# A nanobody against an Aspergillus cupin protein

The target is an (S)-ureidoglycine aminohydrolase cupin domain-containing protein from Aspergillus subgenus Circumdati, possibly just one domain of it. The site spans a strand and its flanking loops.

Target sequence: MELLKFNDLITVVKADYLGTEDEKAIGPISGSWFRIEKGPEATPPRYDYDEIGVVIEGEITLKDETGQTETVRGGDTFMIPRGSTINFSSDTYGVAWKCGGRPMSRL

Starting nanobody: QVQLVESGGGLVQAGGSLRLSCAASGFTLRVWRMEWYRQAPGKEREGVALLDDRGHGTRYADSVKGRFTISRDNAKNTVYLQMNSLKPEDTAVYYCNVDAEYRGFGPFEYWGQGTQVTVSA

The nanobody's CDR3 lies along the target's Ser32–Arg35 strand, while its framework meets the target loop from Lys38 to Tyr49. Numbering is sequential along each chain, not by an antibody scheme. All structures and binding outcomes here are computed, not measured. Each variant carries swaps in the binder and is compared with the template, the best design so far.

## CDR3 and its supporting positions

Arg54→Tyr/Tyr102→Phe/Tyr110→Phe is predicted to be severely damaging. The model cannot place this variant reliably. Phe lacks the hydroxyl with which binder Tyr102 can hydrogen-bond to target Glu37, a plausible cost, though the swaps cannot be separated.

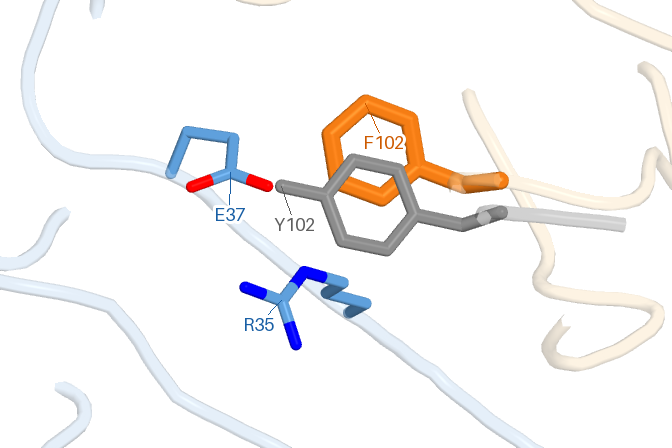
Tyr102→Phe near target Arg35 and Glu37, with the old side chain gray, the new one orange and target residues blue, as in all close-ups. Here and below, any dashes link polar atoms that lie close in one sampled model; the text goes by what most predictions agree on, which may be fewer bonds.

For Gly47→Glu/Asp99→Phe, the predicted effect is strongly negative. The original residues only graze target Leu107 and Tyr17, respectively. Both replacements are larger, but without a dependable pose the contacts offer no explanation.

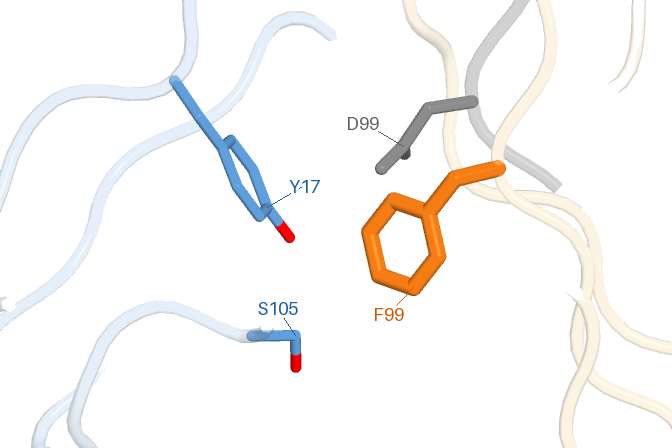
Asp99→Phe with target Tyr17 and Ser105.

Arg54→Asn/Phe108→Tyr/Tyr110→Leu is predicted to be very damaging, and its placement is uncertain. Of these binder residues, only Phe108 has substantial contacts in the template, with target Trp33 and Arg35. That does not establish which swap is responsible.

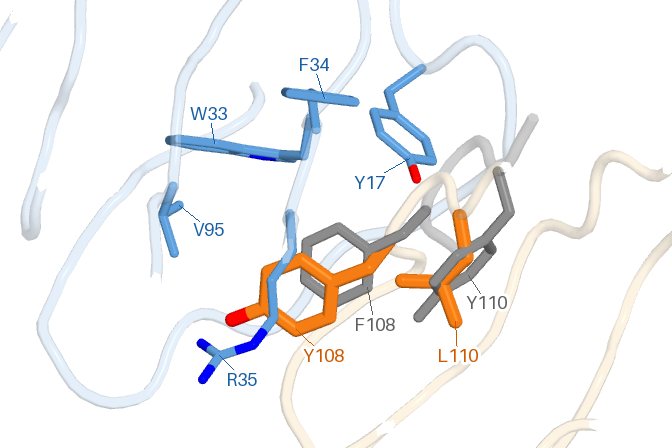
Phe108→Tyr/Tyr110→Leu with target Trp33, Arg35 and Val95.

Tyr102→Gly/Gly106→Leu/Pro107→Leu has a negative predicted effect, with no settled pose. It removes the binder ring that meets target Arg35 and Glu37, and the proline against target Asp16. Moving glycine and removing proline may also reshape CDR3.

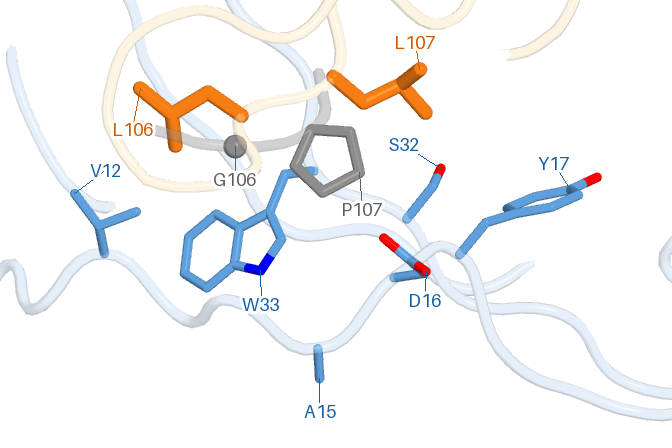
Gly106→Leu/Pro107→Leu overlaid on the template's pose, near target Val12, Ala15 and Asp16.

Phe105→Leu is predicted to be tolerated. Neither side chain holds a steady target contact. Elsewhere, binder Arg33 reaches target Tyr17 while binder Gln113 stops resting against target Glu41. The template is unchanged.

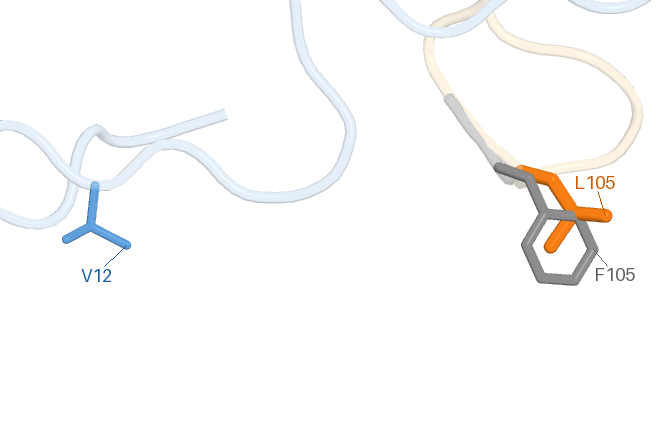
Phe105→Leu near target Val12.

## The target loop around Ala15–Tyr17

Asp99→Phe/Gly106→Pro is predicted to be advantageous and becomes the template. Binder Phe99 lies against target Tyr17, which Asp only brushed. Binder Pro106 meets target Ala15, where Gly skimmed target Val12 and Val13. Binder Arg33 also reaches Tyr17, and binder His56 hydrogen-bonds to target Glu21. An aromatic partner for tyrosine and a stiffer loop may both help. Phe99 also appeared in a damaging pair, so context matters.

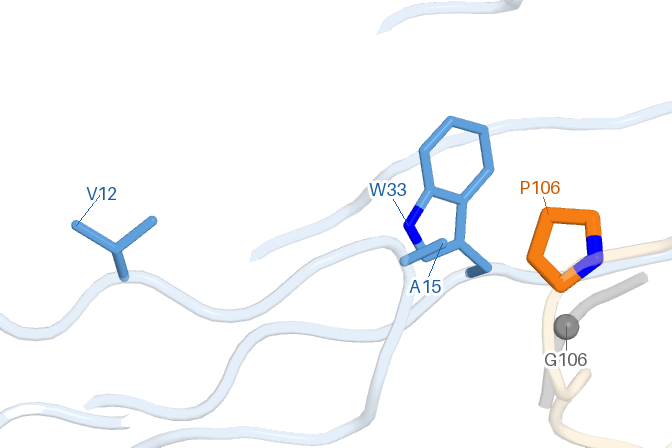
Gly106→Pro with target Val12, Ala15 and Trp33.

The predicted effect of Val48→Asp/Glu109→Arg is sharply negative, leaving no trustworthy pose. Binder Glu109 normally hydrogen-bonds to target Ser32, pairs its backbone with target Trp33 and forms a salt bridge with target Lys98. Arg would probably repel that lysine, while Asp48 puts charge at a usually buried framework position.

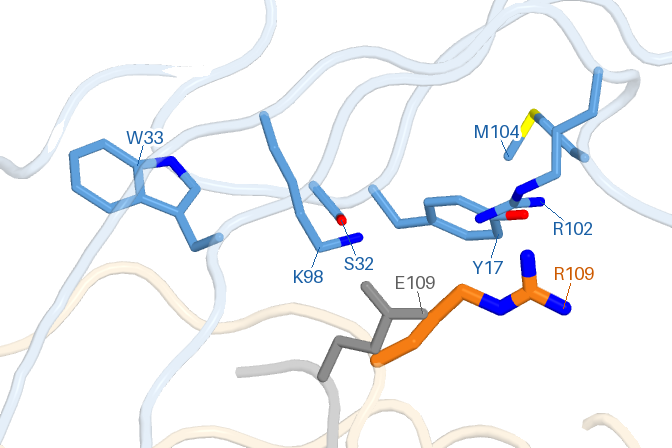
Glu109→Arg overlaid on the template's pose, near target Ser32, Trp33 and Lys98.

Tyr110→Trp is tolerated in the prediction and is not carried forward. The larger ring makes fuller contact with target Arg35, but hydrogen bonds from binder Glu35 to target Ser105 and from binder His56 to target Glu21 disappear, perhaps offsetting the gain.

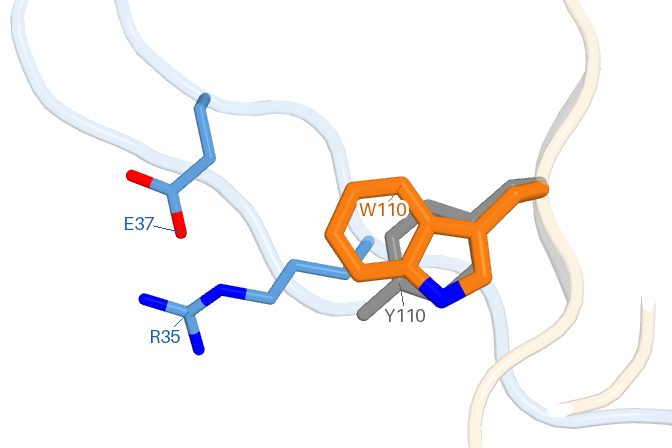
Tyr110→Trp beside target Arg35 and Glu37.

Phe99→Glu/Pro106→Met is predicted to be heavily damaging. Binder Glu99 gives up the ring contact with target Tyr17 and sits near the likewise negative target Asp16. Binder Met106 touches target Lys14 instead of Ala15. Lost packing and charge repulsion may both contribute.

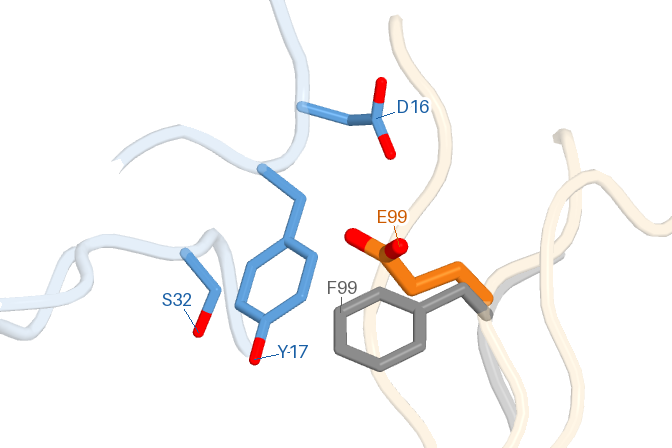
Phe99→Glu with target Asp16 and Tyr17.

With Pro107→Ala, the predicted effect is positive, and the variant becomes the template. Pro only skims target Ala15, Asp16 and Trp33, whereas Ala settles against Asp16. Binder Phe105 now meets target Ala15, binder Tyr102 regains target Arg35, and binder Gln1 reaches target Pro40. A smaller, less constrained residue after Pro106 probably lets the loop sit closer.

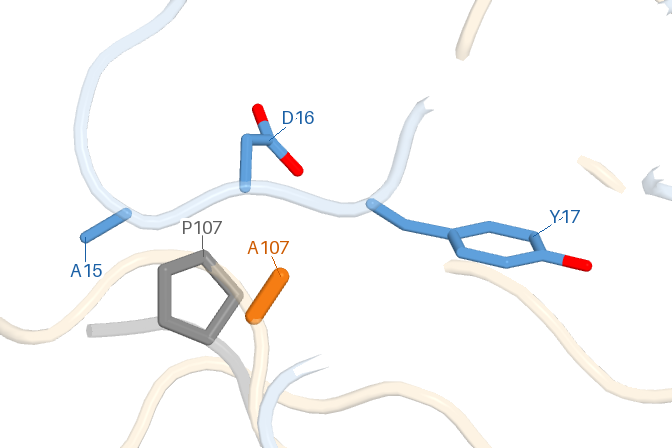
Pro107→Ala with target Ala15, Asp16 and Tyr17.

## CDR2, the framework and the edges of CDR3

Leu50→Met is predicted to be damaging. Both side chains merely brush target Ser105 and Leu107, so direct contacts explain little. Binder Phe105 loses target Ala15 and binder Glu109 loses packing against target Ser32, suggesting an indirect effect on CDR3.

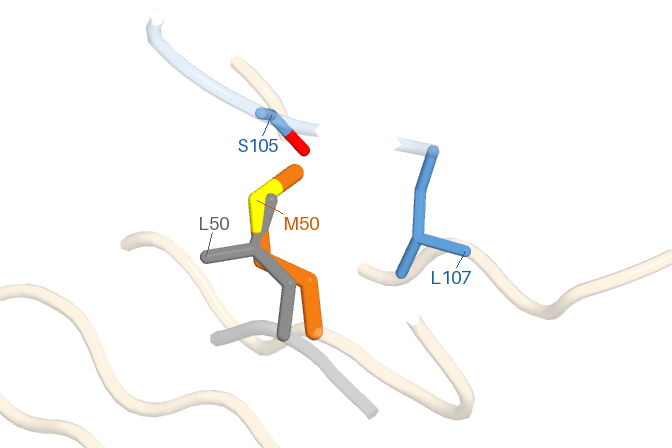
Leu50→Met near target Ser105 and Leu107.

Arg54→His has a large negative predicted effect. In this template, binder Arg54 forms a salt bridge with target Asp16. Histidine, shorter and mostly uncharged, makes no steady contact, and the hydrogen bond between binder Glu35 and target Ser105 also disappears. This lone swap suggests that arginine's reach and charge matter here.

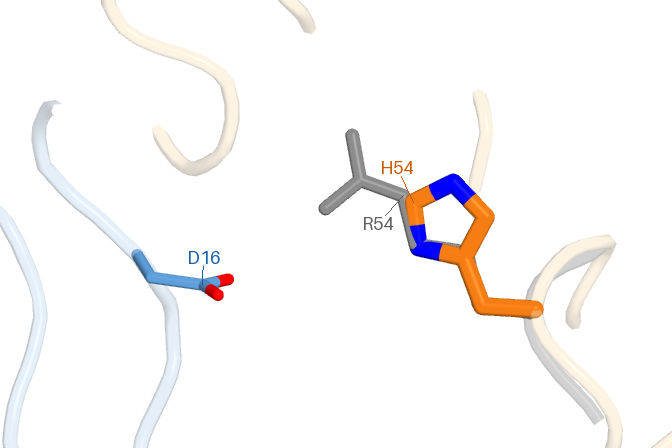
Arg54→His with target Asp16.

Pro106→Arg/Glu109→Thr is predicted to be severely damaging, and no convincing pose emerges. It replaces the compact binder proline against target Ala15 with a long, charged side chain, and removes the acid that pairs with target Lys98. Either change could be costly.

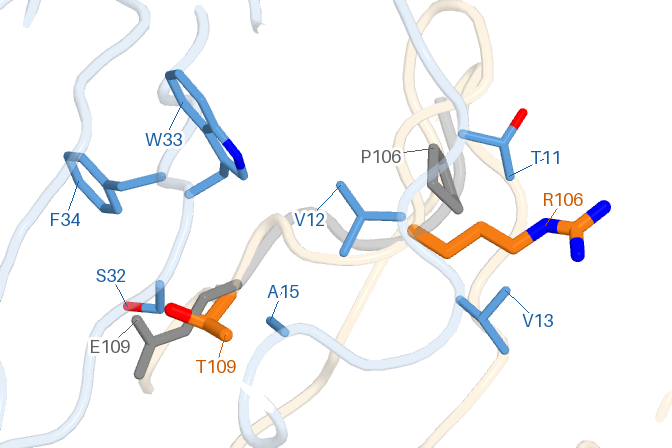
Pro106→Arg/Glu109→Thr with target Ala15, Ser32 and Trp33.

For Gly47→Arg, the predicted effect is strongly negative, with the binder's position unresolved. Gly only grazes target Leu107. Arginine may be too long here, or its charge may be unwelcome near target Arg106, though no contact confirms either idea.

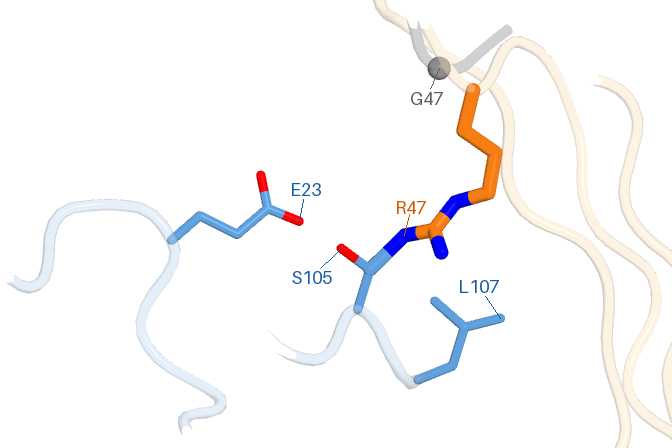
Gly47→Arg near target Glu23, Ser105 and Leu107.

Gly47→Glu/Val48→Ile/Phe108→Tyr is predicted to be advantageous, and all three swaps enter the template. Binder Glu47 lies against target Ser105 and Leu107 and hydrogen-bonds to Ser105 and the backbone of target Arg106. Binder Ile48, like Val, only brushes Leu107. Binder Tyr108 keeps target Arg35 and Val95 but loses Trp33. Glu47's bonds are an appealing explanation, but no variant isolates them. Both Glu47 and Tyr108 appeared in damaging combinations earlier, so any benefit probably depends on the surrounding residues.

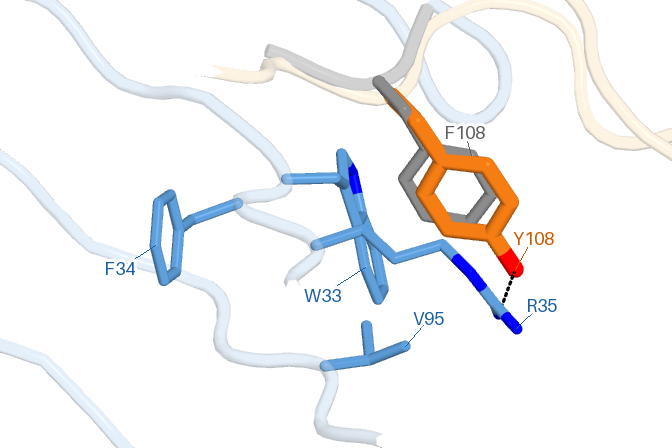
Phe108→Tyr with target Trp33, Arg35 and Val95.

Arg54→Trp/Glu109→Tyr/Tyr110→Leu is predicted to be very damaging and cannot be positioned with confidence. Aromatic rings replace the binder's charged partners for target Asp16 and Lys98, and the ring against target Arg35 is removed. Losing these salt bridges is a likely cause.

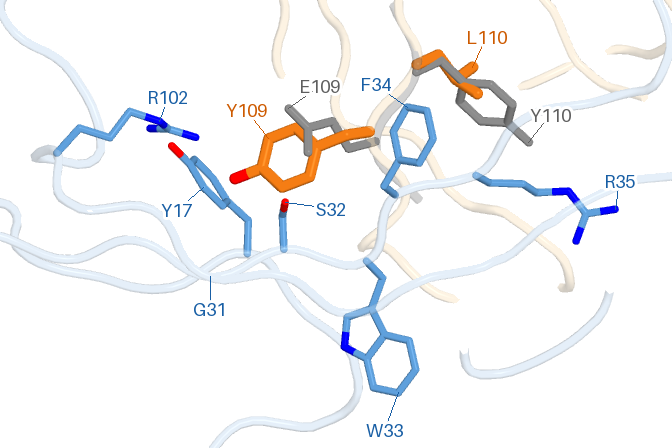
Glu109→Tyr/Tyr110→Leu overlaid on the template's pose, near target Ser32, Trp33 and Arg35.

Ile48→Val/Phe99→Glu/Phe105→Leu has a strongly negative predicted effect. Binder position 48 still just skims target Leu107. Binder Glu99 leaves target Tyr17 for Val13 and Lys14, while binder Leu105 shifts from target Ala15 and Trp33 to Arg35. The salt bridge from binder Arg54 to target Asp16 and the contact of binder Pro106 with Ala15 also go, suggesting that the hold on this whole loop is disturbed.

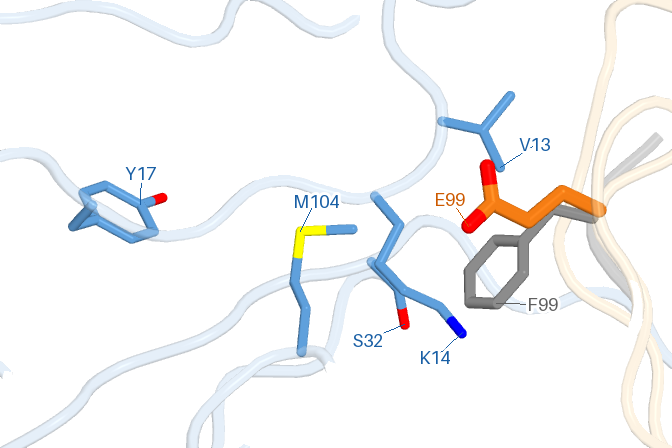
Phe99→Glu with target Val13, Lys14 and Tyr17.

## The assembled interface

The best design carries Gly47→Glu/Val48→Ile/Asp99→Phe/Gly106→Pro/Pro107→Ala/Phe108→Tyr. It is predicted to bind far better than the starting nanobody, and its interface is modelled with confidence.

Final nanobody: QVQLVESGGGLVQAGGSLRLSCAASGFTLRVWRMEWYRQAPGKEREEIALLDDRGHGTRYADSVKGRFTISRDNAKNTVYLQMNSLKPEDTAVYYCNVFAEYRGFPAYEYWGQGTQVTVSA

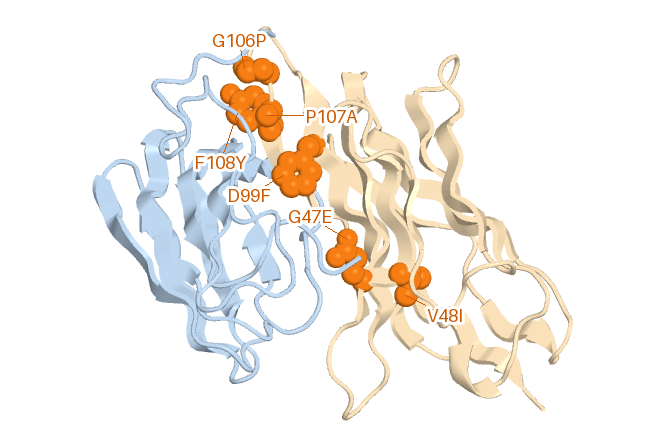
The final complex, with the target pale blue, the binder pale orange and side chains that differ from the start as orange spheres.

Along the target strand, the predictions favor an acid at binder position 109, pairing with target Lys98 and Ser32 while its backbone bonds to target Trp33 and Arg35. Aromatic residues at binder positions 102, 108 and 110 surround target Arg35. Binder Gln39, Arg45, Tyr95 and Trp111 hold the target's Thr43–Arg46 loop, although no variant tests them.

At the target's Ala15–Tyr17 loop, the predictions favor binder Phe99 against Tyr17, compact Pro106 and Ala107 against Ala15 and Asp16, and Arg54 to pair with Asp16. At the target's C-terminus, they favor a hydrogen-bond acceptor, binder Glu47, in the company of Ile48 and Tyr108.

The clearest swaps to avoid in the binder are Arg at 47, Met at 50 and His at 54, each predicted to be damaging alone. Glu at 99 and replacements for Glu109 also fare badly in the predictions, though only in combinations.